The target was an Actinomyces protein of peptidase inhibitor family I36, or possibly one domain of it: MSITPKRRLTGALSIATLAFGISALATPAAQAGTARDGVCDEGEVCFYHDTFNTHGMPGVWFDGAVSDFDAGSDVPNYGASQPSCYEFKGSDTGAGECLKNNAKYVWNRSGRTLTVYENSYYGGRTQVIAGGEAQLLLDLYQNNASHSLATP

The starting design was a 67-residue helical minibinder: EKLSVGKTIRKFRSKFDKVTNLEELEKIRIEILKVEEEFRKQNEKDAYILMKILMSFYDRYKEELLK

This is the structural model for those sequences.
Amino acid sequence: MSITPKRRLTGALSIATLAFGISALATPAAQAGTARDGVCDEGEVCFYHDTFNTHGMPGVWFDGAVSDFDAGSDVPNYGASQPSCYEFKGSDTGAGECLKNNAKYVWNRSGRTLTVYENSYYGGRTQVIAGGEAQLLLDLYQNNASHSLATP
Amino acid sequence: EKLSVGKTIRKFRSKFDKVTNLEELEKIRIEILKVEEEFRKQNEKDAYILMKILMSFYDRYKEELLK
Repeated sequence: MSITPKRRLTGALSIATLAFGISALATPAAQAGTARDGVCDEGEVCFYHDTFNTHGMPGVWFDGAVSDFDAGSDVPNYGASQPSCYEFKGSDTGAGECLKNNAKYVWNRSGRTLTVYENSYYGGRTQVIAGGEAQLLLDLYQNNASHSLATP
Repeated sequence: EKLSVGKTIRKFRSKFDKVTNLEELEKIRIEILKVEEEFRKQNEKDAYILMKILMSFYDRYKEELLK
């Protein structure tokens, strides 16, 4: 049972590309904290409405909208419904839906250890994602309600 | 009648939480295989994700029982 993911065949990114997408070393535009814009930027912690492929490889294209957060603050309560909930952003599947109990995958692009919780206010089962890692949620698959970030 | 990965995971979580011996755990493993086959007919990606998650639970509970 093999699933062949569709990958971009051209490694060349267009305009915004290599200066950005490669985490260009010299780019001052790599600002953490355009949080909540539906793009998982360096320095952010990012929750995905879907996964990319059956192998879950980091750095591969992900399907589904993203809920991205500044890694400077914990989020104790994702909220149960609009308009008070944090939402997935963008135009992909799941955009506009609440994050609570609705995330399948996480990419931690911060340098801090991320803990995701089953219940609001840091309760229930947890899943720990080290800085730089991307993980399929397991106990927390579509069962996520808060998160915290540890200082190194 | 679309099968849901999330609902299925939660059902199996409840089953695993009640397991007290390896015989019961083996019955759950067999159930997982049957459910995976059903999911595969619907969506291969969902079947893969389901198996990855449920077998991680199986391995964890097996380790706990063998202590």

The site lay mostly on target loops. Target Y141, L138 and the strand residue L136 formed a hydrophobic patch, flanked by D50, T51, F52 and D63 on one side and by E118, R125 and D139 on the other. The binder faced it with helices 1 and 3. All structures and effects described here came from computational prediction, and none was measured.

The first mutant combined V5→H, E36→Q, R60→G and Y61→L. Binder V5 had packed against target Y141, R60 formed a salt bridge with D139, Y61 grazed R125, and E36 had no steady contact. Predicted affinity was lower, and the binder could not be placed reliably. Losing the salt bridge or putting glycine in a helix may have contributed.

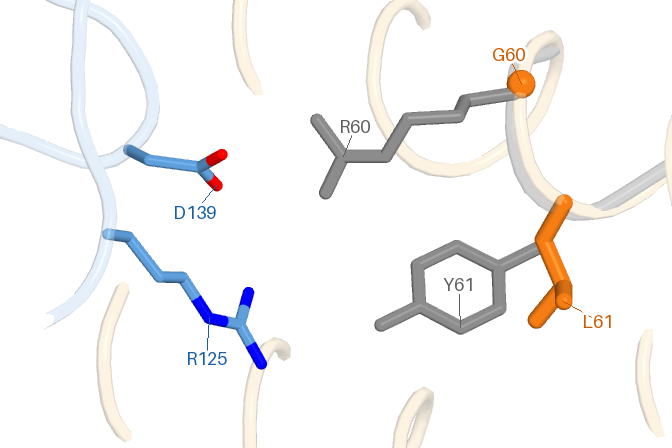
R60→G and Y61→L with target R125 and D139, showing old side chains in gray, new ones in orange and target residues in blue. Dashes in these pictures mark polar contacts in a single prediction; some don't hold up in repeat predictions, and the text doesn't count them.

I9→M and Y48→T were next made in the starting design, where I9 rested on target Y141 and Y48 had no lasting contact. The pair was predicted to be harmful. The binding mode became uncertain, perhaps because the longer methionine fitted poorly beside the ring.

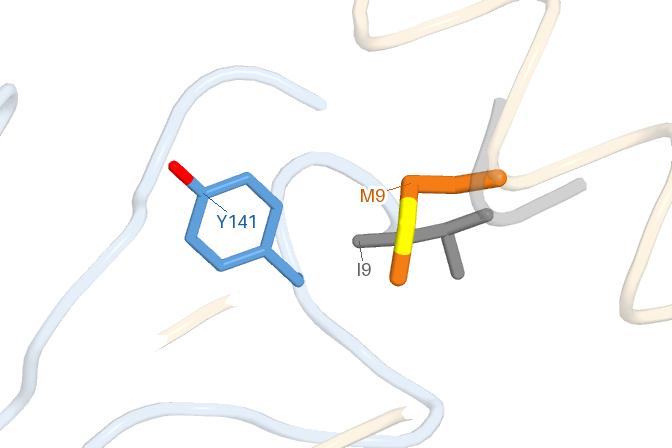
I9→M with target Y141.

V5→L, R10→A, E36→Y and R60→H altered the valine on target Y141, an arginine brushing Y141 and Q142, a non-contacting glutamate and the partner of D139. This mutant was a poorer predicted binder, with no dependable placement. Like the first, it changed both V5 and R60, so their roles could not be separated.

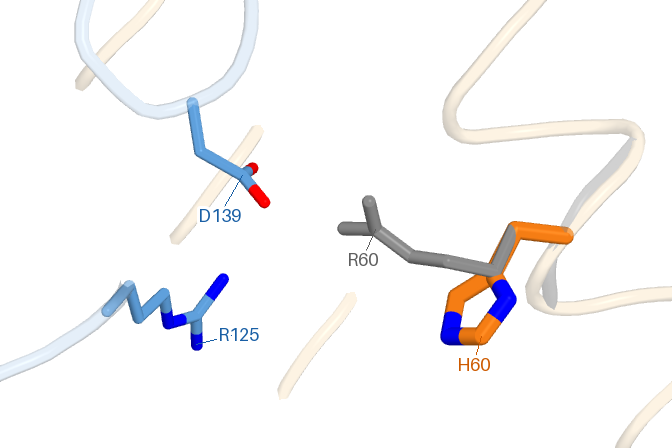
R60→H with target R125 and D139.

I9→V alone shortened the side chain lying against target Y141. Predicted affinity was higher, and this became the best design so far. V9 made only a glancing contact with L138, so the contacts did not explain the gain, although a smaller residue may have let helix 1 settle more comfortably.

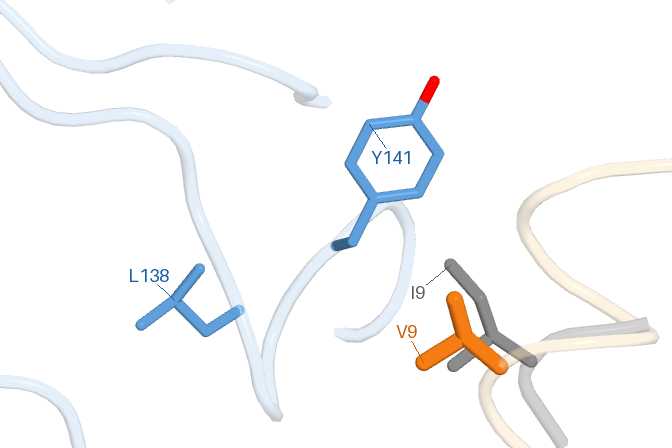
I9→V with target L138 and Y141.

L25→A and I49→V were added to it. L25, in helix 2, had no steady target contact, whereas I49 packed on target T51, L136 and Y141. The combination was predicted to be very helpful, and both mutations were kept. V49 retained the same partners, and binder K45 gained packing on T54. A subtle reseating of the helices was possible, but neither mutation could be credited alone.

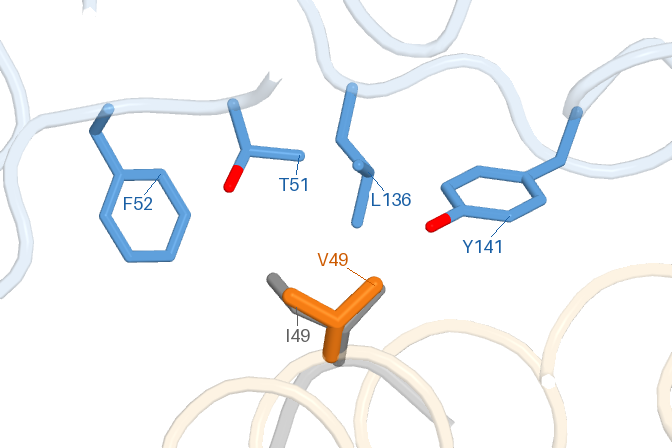
I49→V with target T51, F52, L136 and Y141.

The next mutant carried V9→I, R13→Q, K52→G and I53→M. V9 and K52 had lightly touched target L138 and L136, respectively. R13 formed a salt bridge with E118, and I53 packed on L136, L138 and Y141. Predicted affinity was much lower, and no reliable complex emerged. Removing the charge pair while reshaping a central hydrophobic contact was a likely cause.

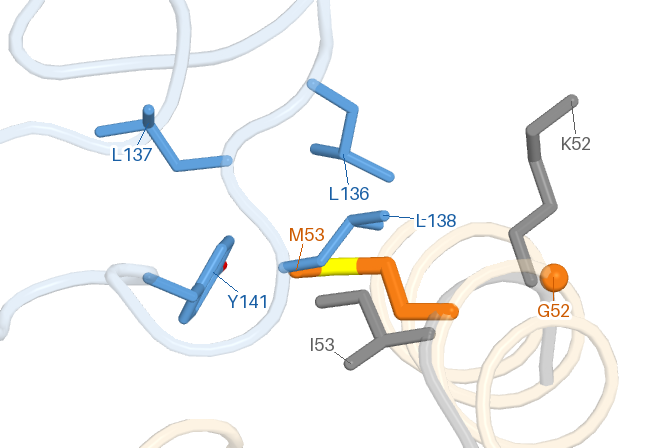
I53→M and K52→G with target L136, L137, L138 and Y141.

K45→L and F57→H changed opposite ends of the contact face of helix 3. K45 had formed salt bridges with target D50 and D63 and hydrogen bonds with T51 and the F52 backbone, while F57 packed on L138 and D139. The result was a far poorer predicted binder with an uncertain position. Leucine can supply neither charge nor side-chain hydrogen bonds, and histidine was probably a poorer partner for L138.

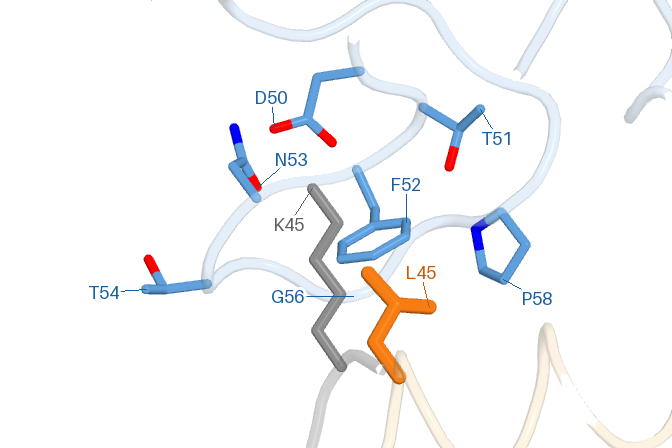
K45→L with target D50, T51, F52 and T54.

V19→A trimmed a binder loop residue without steady target contact. It was predicted to be harmless but offered no gain, and was not kept. A19 also stayed clear of the target, although binder V49 exchanged packing on T51 for F52.

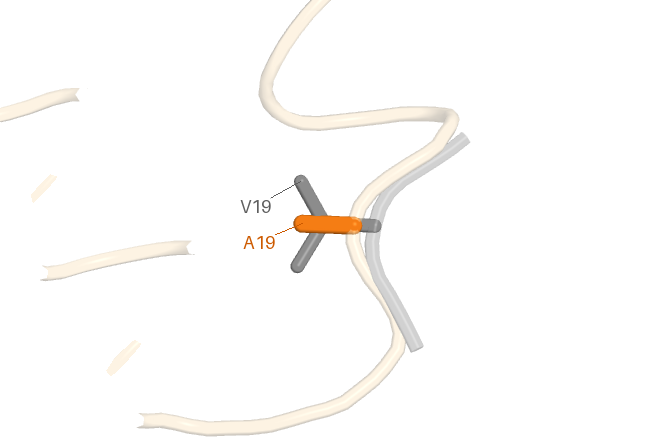
V19→A, with no target residue close enough to be drawn.

I32→A, Y48→L and K52→I followed. In the best design so far, I32 had no steady contact, Y48 packed on target F52, and K52 only skimmed L136. Together they were predicted to be helpful and were carried forward. I52 now packed on L136, while L48 touched F52 only lightly. Binder K45 gained packing on F52 but lost its hydrogen bond to T51. A hydrophobic neighbor for L136 was a plausible, though not isolated, source of the gain.

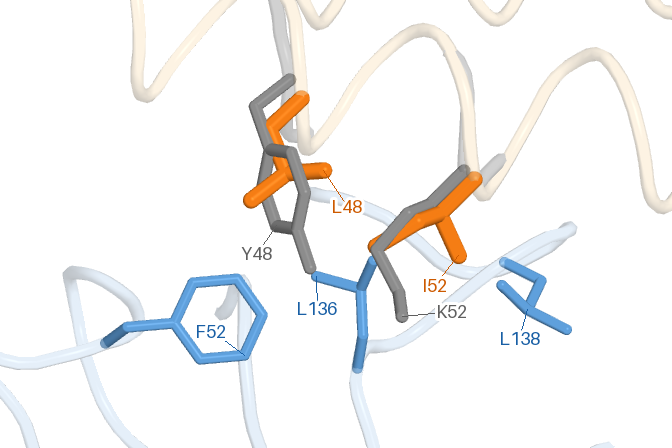
K52→I and Y48→L with target F52, L136 and L138.

V5→S and D17→F replaced the valine on target Y141 and the aspartate paired with R125. Predicted affinity fell sharply, and the modelled placement was unreliable. Each mutation probably mismatched its surroundings, one offering a small polar group to an aromatic ring and the other an uncharged ring in place of a salt bridge.

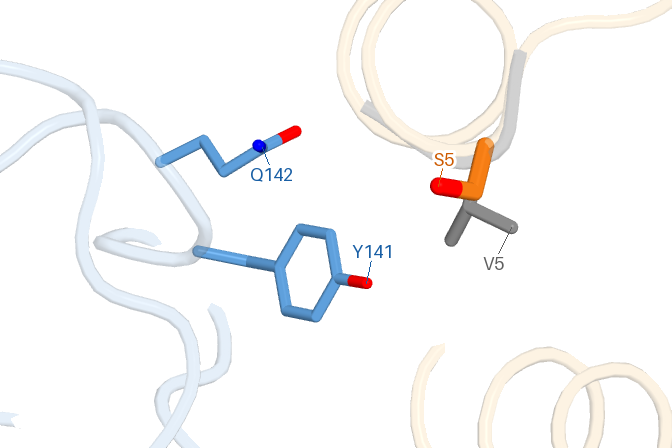
V5→S with target Y141 and Q142.

E31→Q neutralized a helix 2 residue that made no lasting contact. Predicted affinity was essentially unchanged, and the mutation was dropped. Q31 likewise stayed off the interface, which probably explained the indifference to its charge.

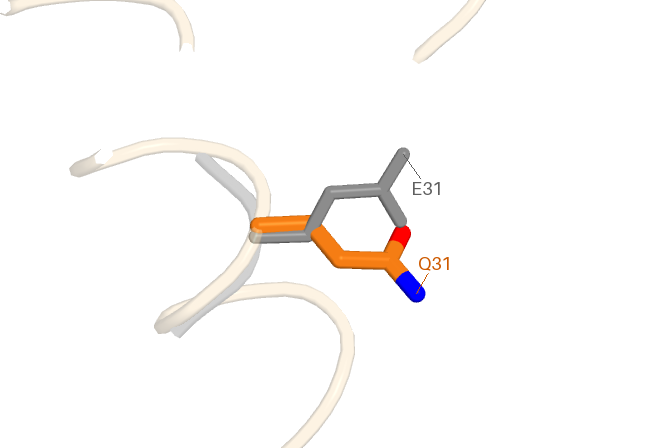
E31→Q, with no target residue close enough to be drawn.

I52→L changed the branching of a side chain packed on target L136. This mutant was a comparable predicted binder, and I52 was retained. L52 still packed on L136, and binder S56 gained packing on L138. Hydrophobic character seemed to matter more here than exact shape.

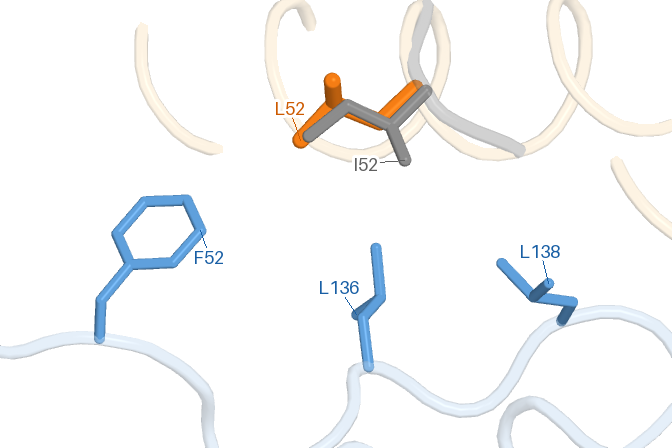
I52→L with target F52, L136 and L138.

S4→D, I28→V, V49→I and Y61→K were then combined. S4 and I28 had no steady contacts, V49 packed on target T51, F52, L136 and Y141, and Y61 grazed R125. Predicted affinity rose, making this the best design so far. I49 kept the same partners, D4 brushed Q142, V28 and K61 had no steady contacts, and binder K45 regained its hydrogen bond to T51. That bond may have helped, but no single mutation could be credited. Valine and isoleucine at position 49 had now each appeared in an improved design, suggesting that either fitted.

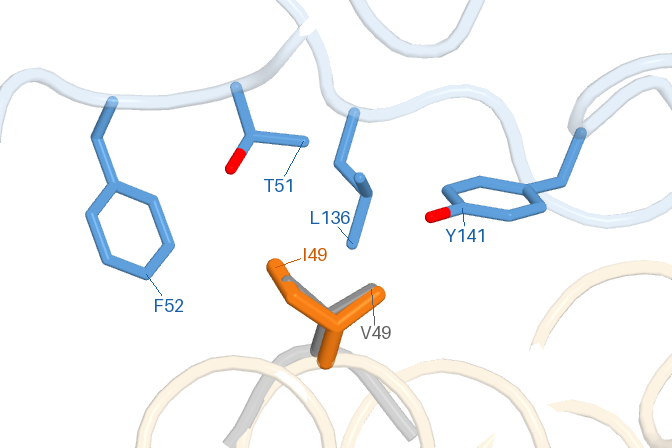
V49→I with target T51, F52, L136 and Y141.

Another mutant contained R13→F, K45→I, S56→G and R60→H. R13 had paired with target E118 and hydrogen-bonded to the D139 backbone, K45 paired with D50 and D63, S56 brushed L138, and R60 paired with D139. The set was predicted to be very harmful. No trustworthy placement remained, most likely because acidic groups on both sides of the site had lost their positive partners.

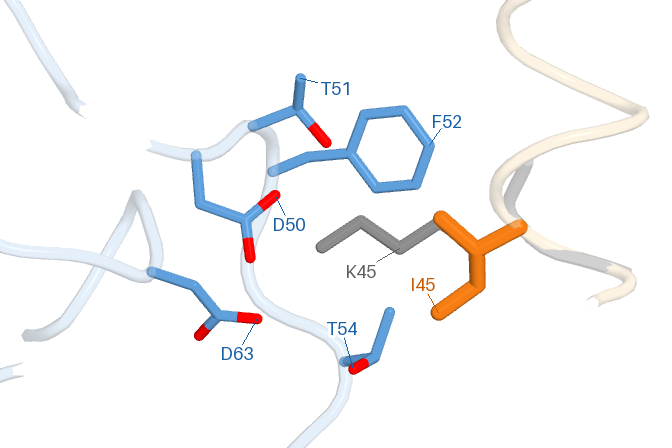
K45→I with target D50, T51, F52, T54 and D63.

I49→T was made alone, at the residue nestled among target T51, F52, L136 and Y141. Predicted affinity was much lower, and the binding mode was left uncertain. Threonine closely resembles the tolerated valine in shape, so the likely problem was its hydroxyl group in a largely nonpolar pocket.

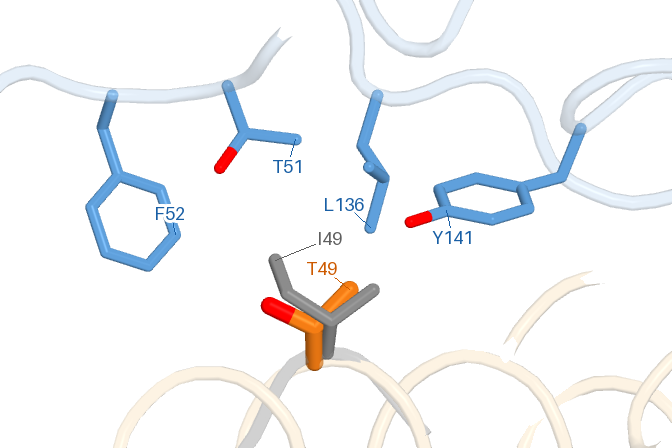
I49→T with target T51, F52, L136 and Y141.

L48→V and I49→L altered the leucine then packed on target F52 and the neighboring isoleucine in the pocket. This was a much poorer predicted binder, without a reliable placement. Valine may have fallen short of F52, or leucine may have fitted the pocket less well than the β-branched valine and isoleucine.

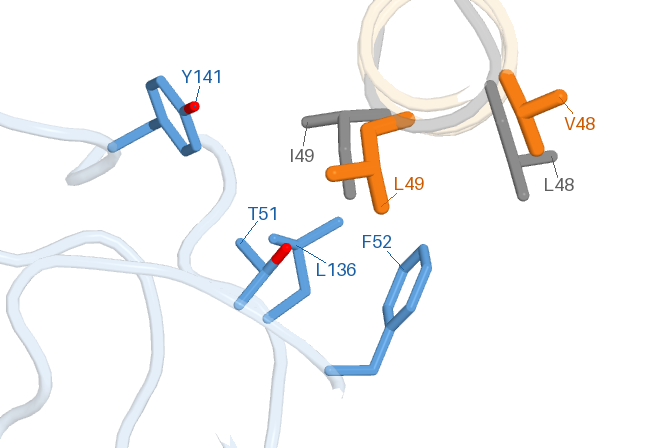
I49→L and L48→V with target T51, F52, L136 and Y141.

The best design overall carried S4→D, I9→V, L25→A, I28→V, I32→A, Y48→L, K52→I and Y61→K. It was a far better predicted binder than the start, with a confidently modelled interface: EKLDVGKTVRKFRSKFDKVTNLEEAEKVRIEALKVEEEFRKQNEKDALILMIILMSFYDRKKEELLK

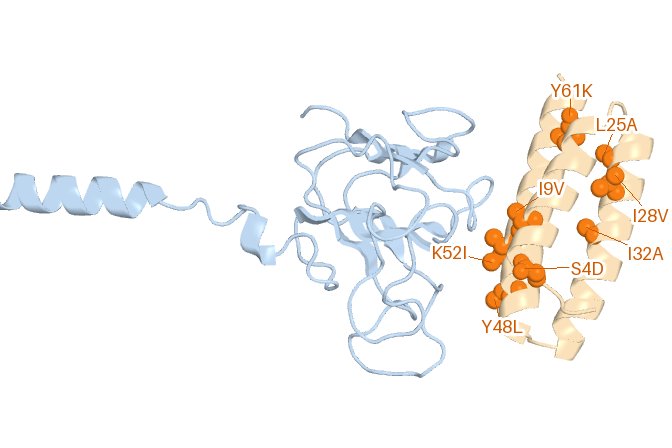
The final complex, with the target in pale blue, the binder in pale orange and side chains that differ from the start as orange spheres.

For this target, the predictions favored a hydrophobic center with matched charges at its edges. Binder position 49 suited isoleucine or valine against target T51, F52, L136 and Y141. Position 9 did better with valine than isoleucine and, in the final design, joined V5 on Y141. Position 52 accepted isoleucine or leucine against L136, while L48 met F52, I53 covered L136, L138 and Y141, and F57 lay on L138 and D139. At the edges, the favored designs kept binder K45 for target D50 and D63, R13 for E118, R60 for D139 and D17 for R125.

The clearest thing to avoid was polar threonine at position 49. The predictions also disfavored every mutant that replaced those four charged residues, V5, I53 or F57, or put leucine at 49, although these changes were only tested in combination with others.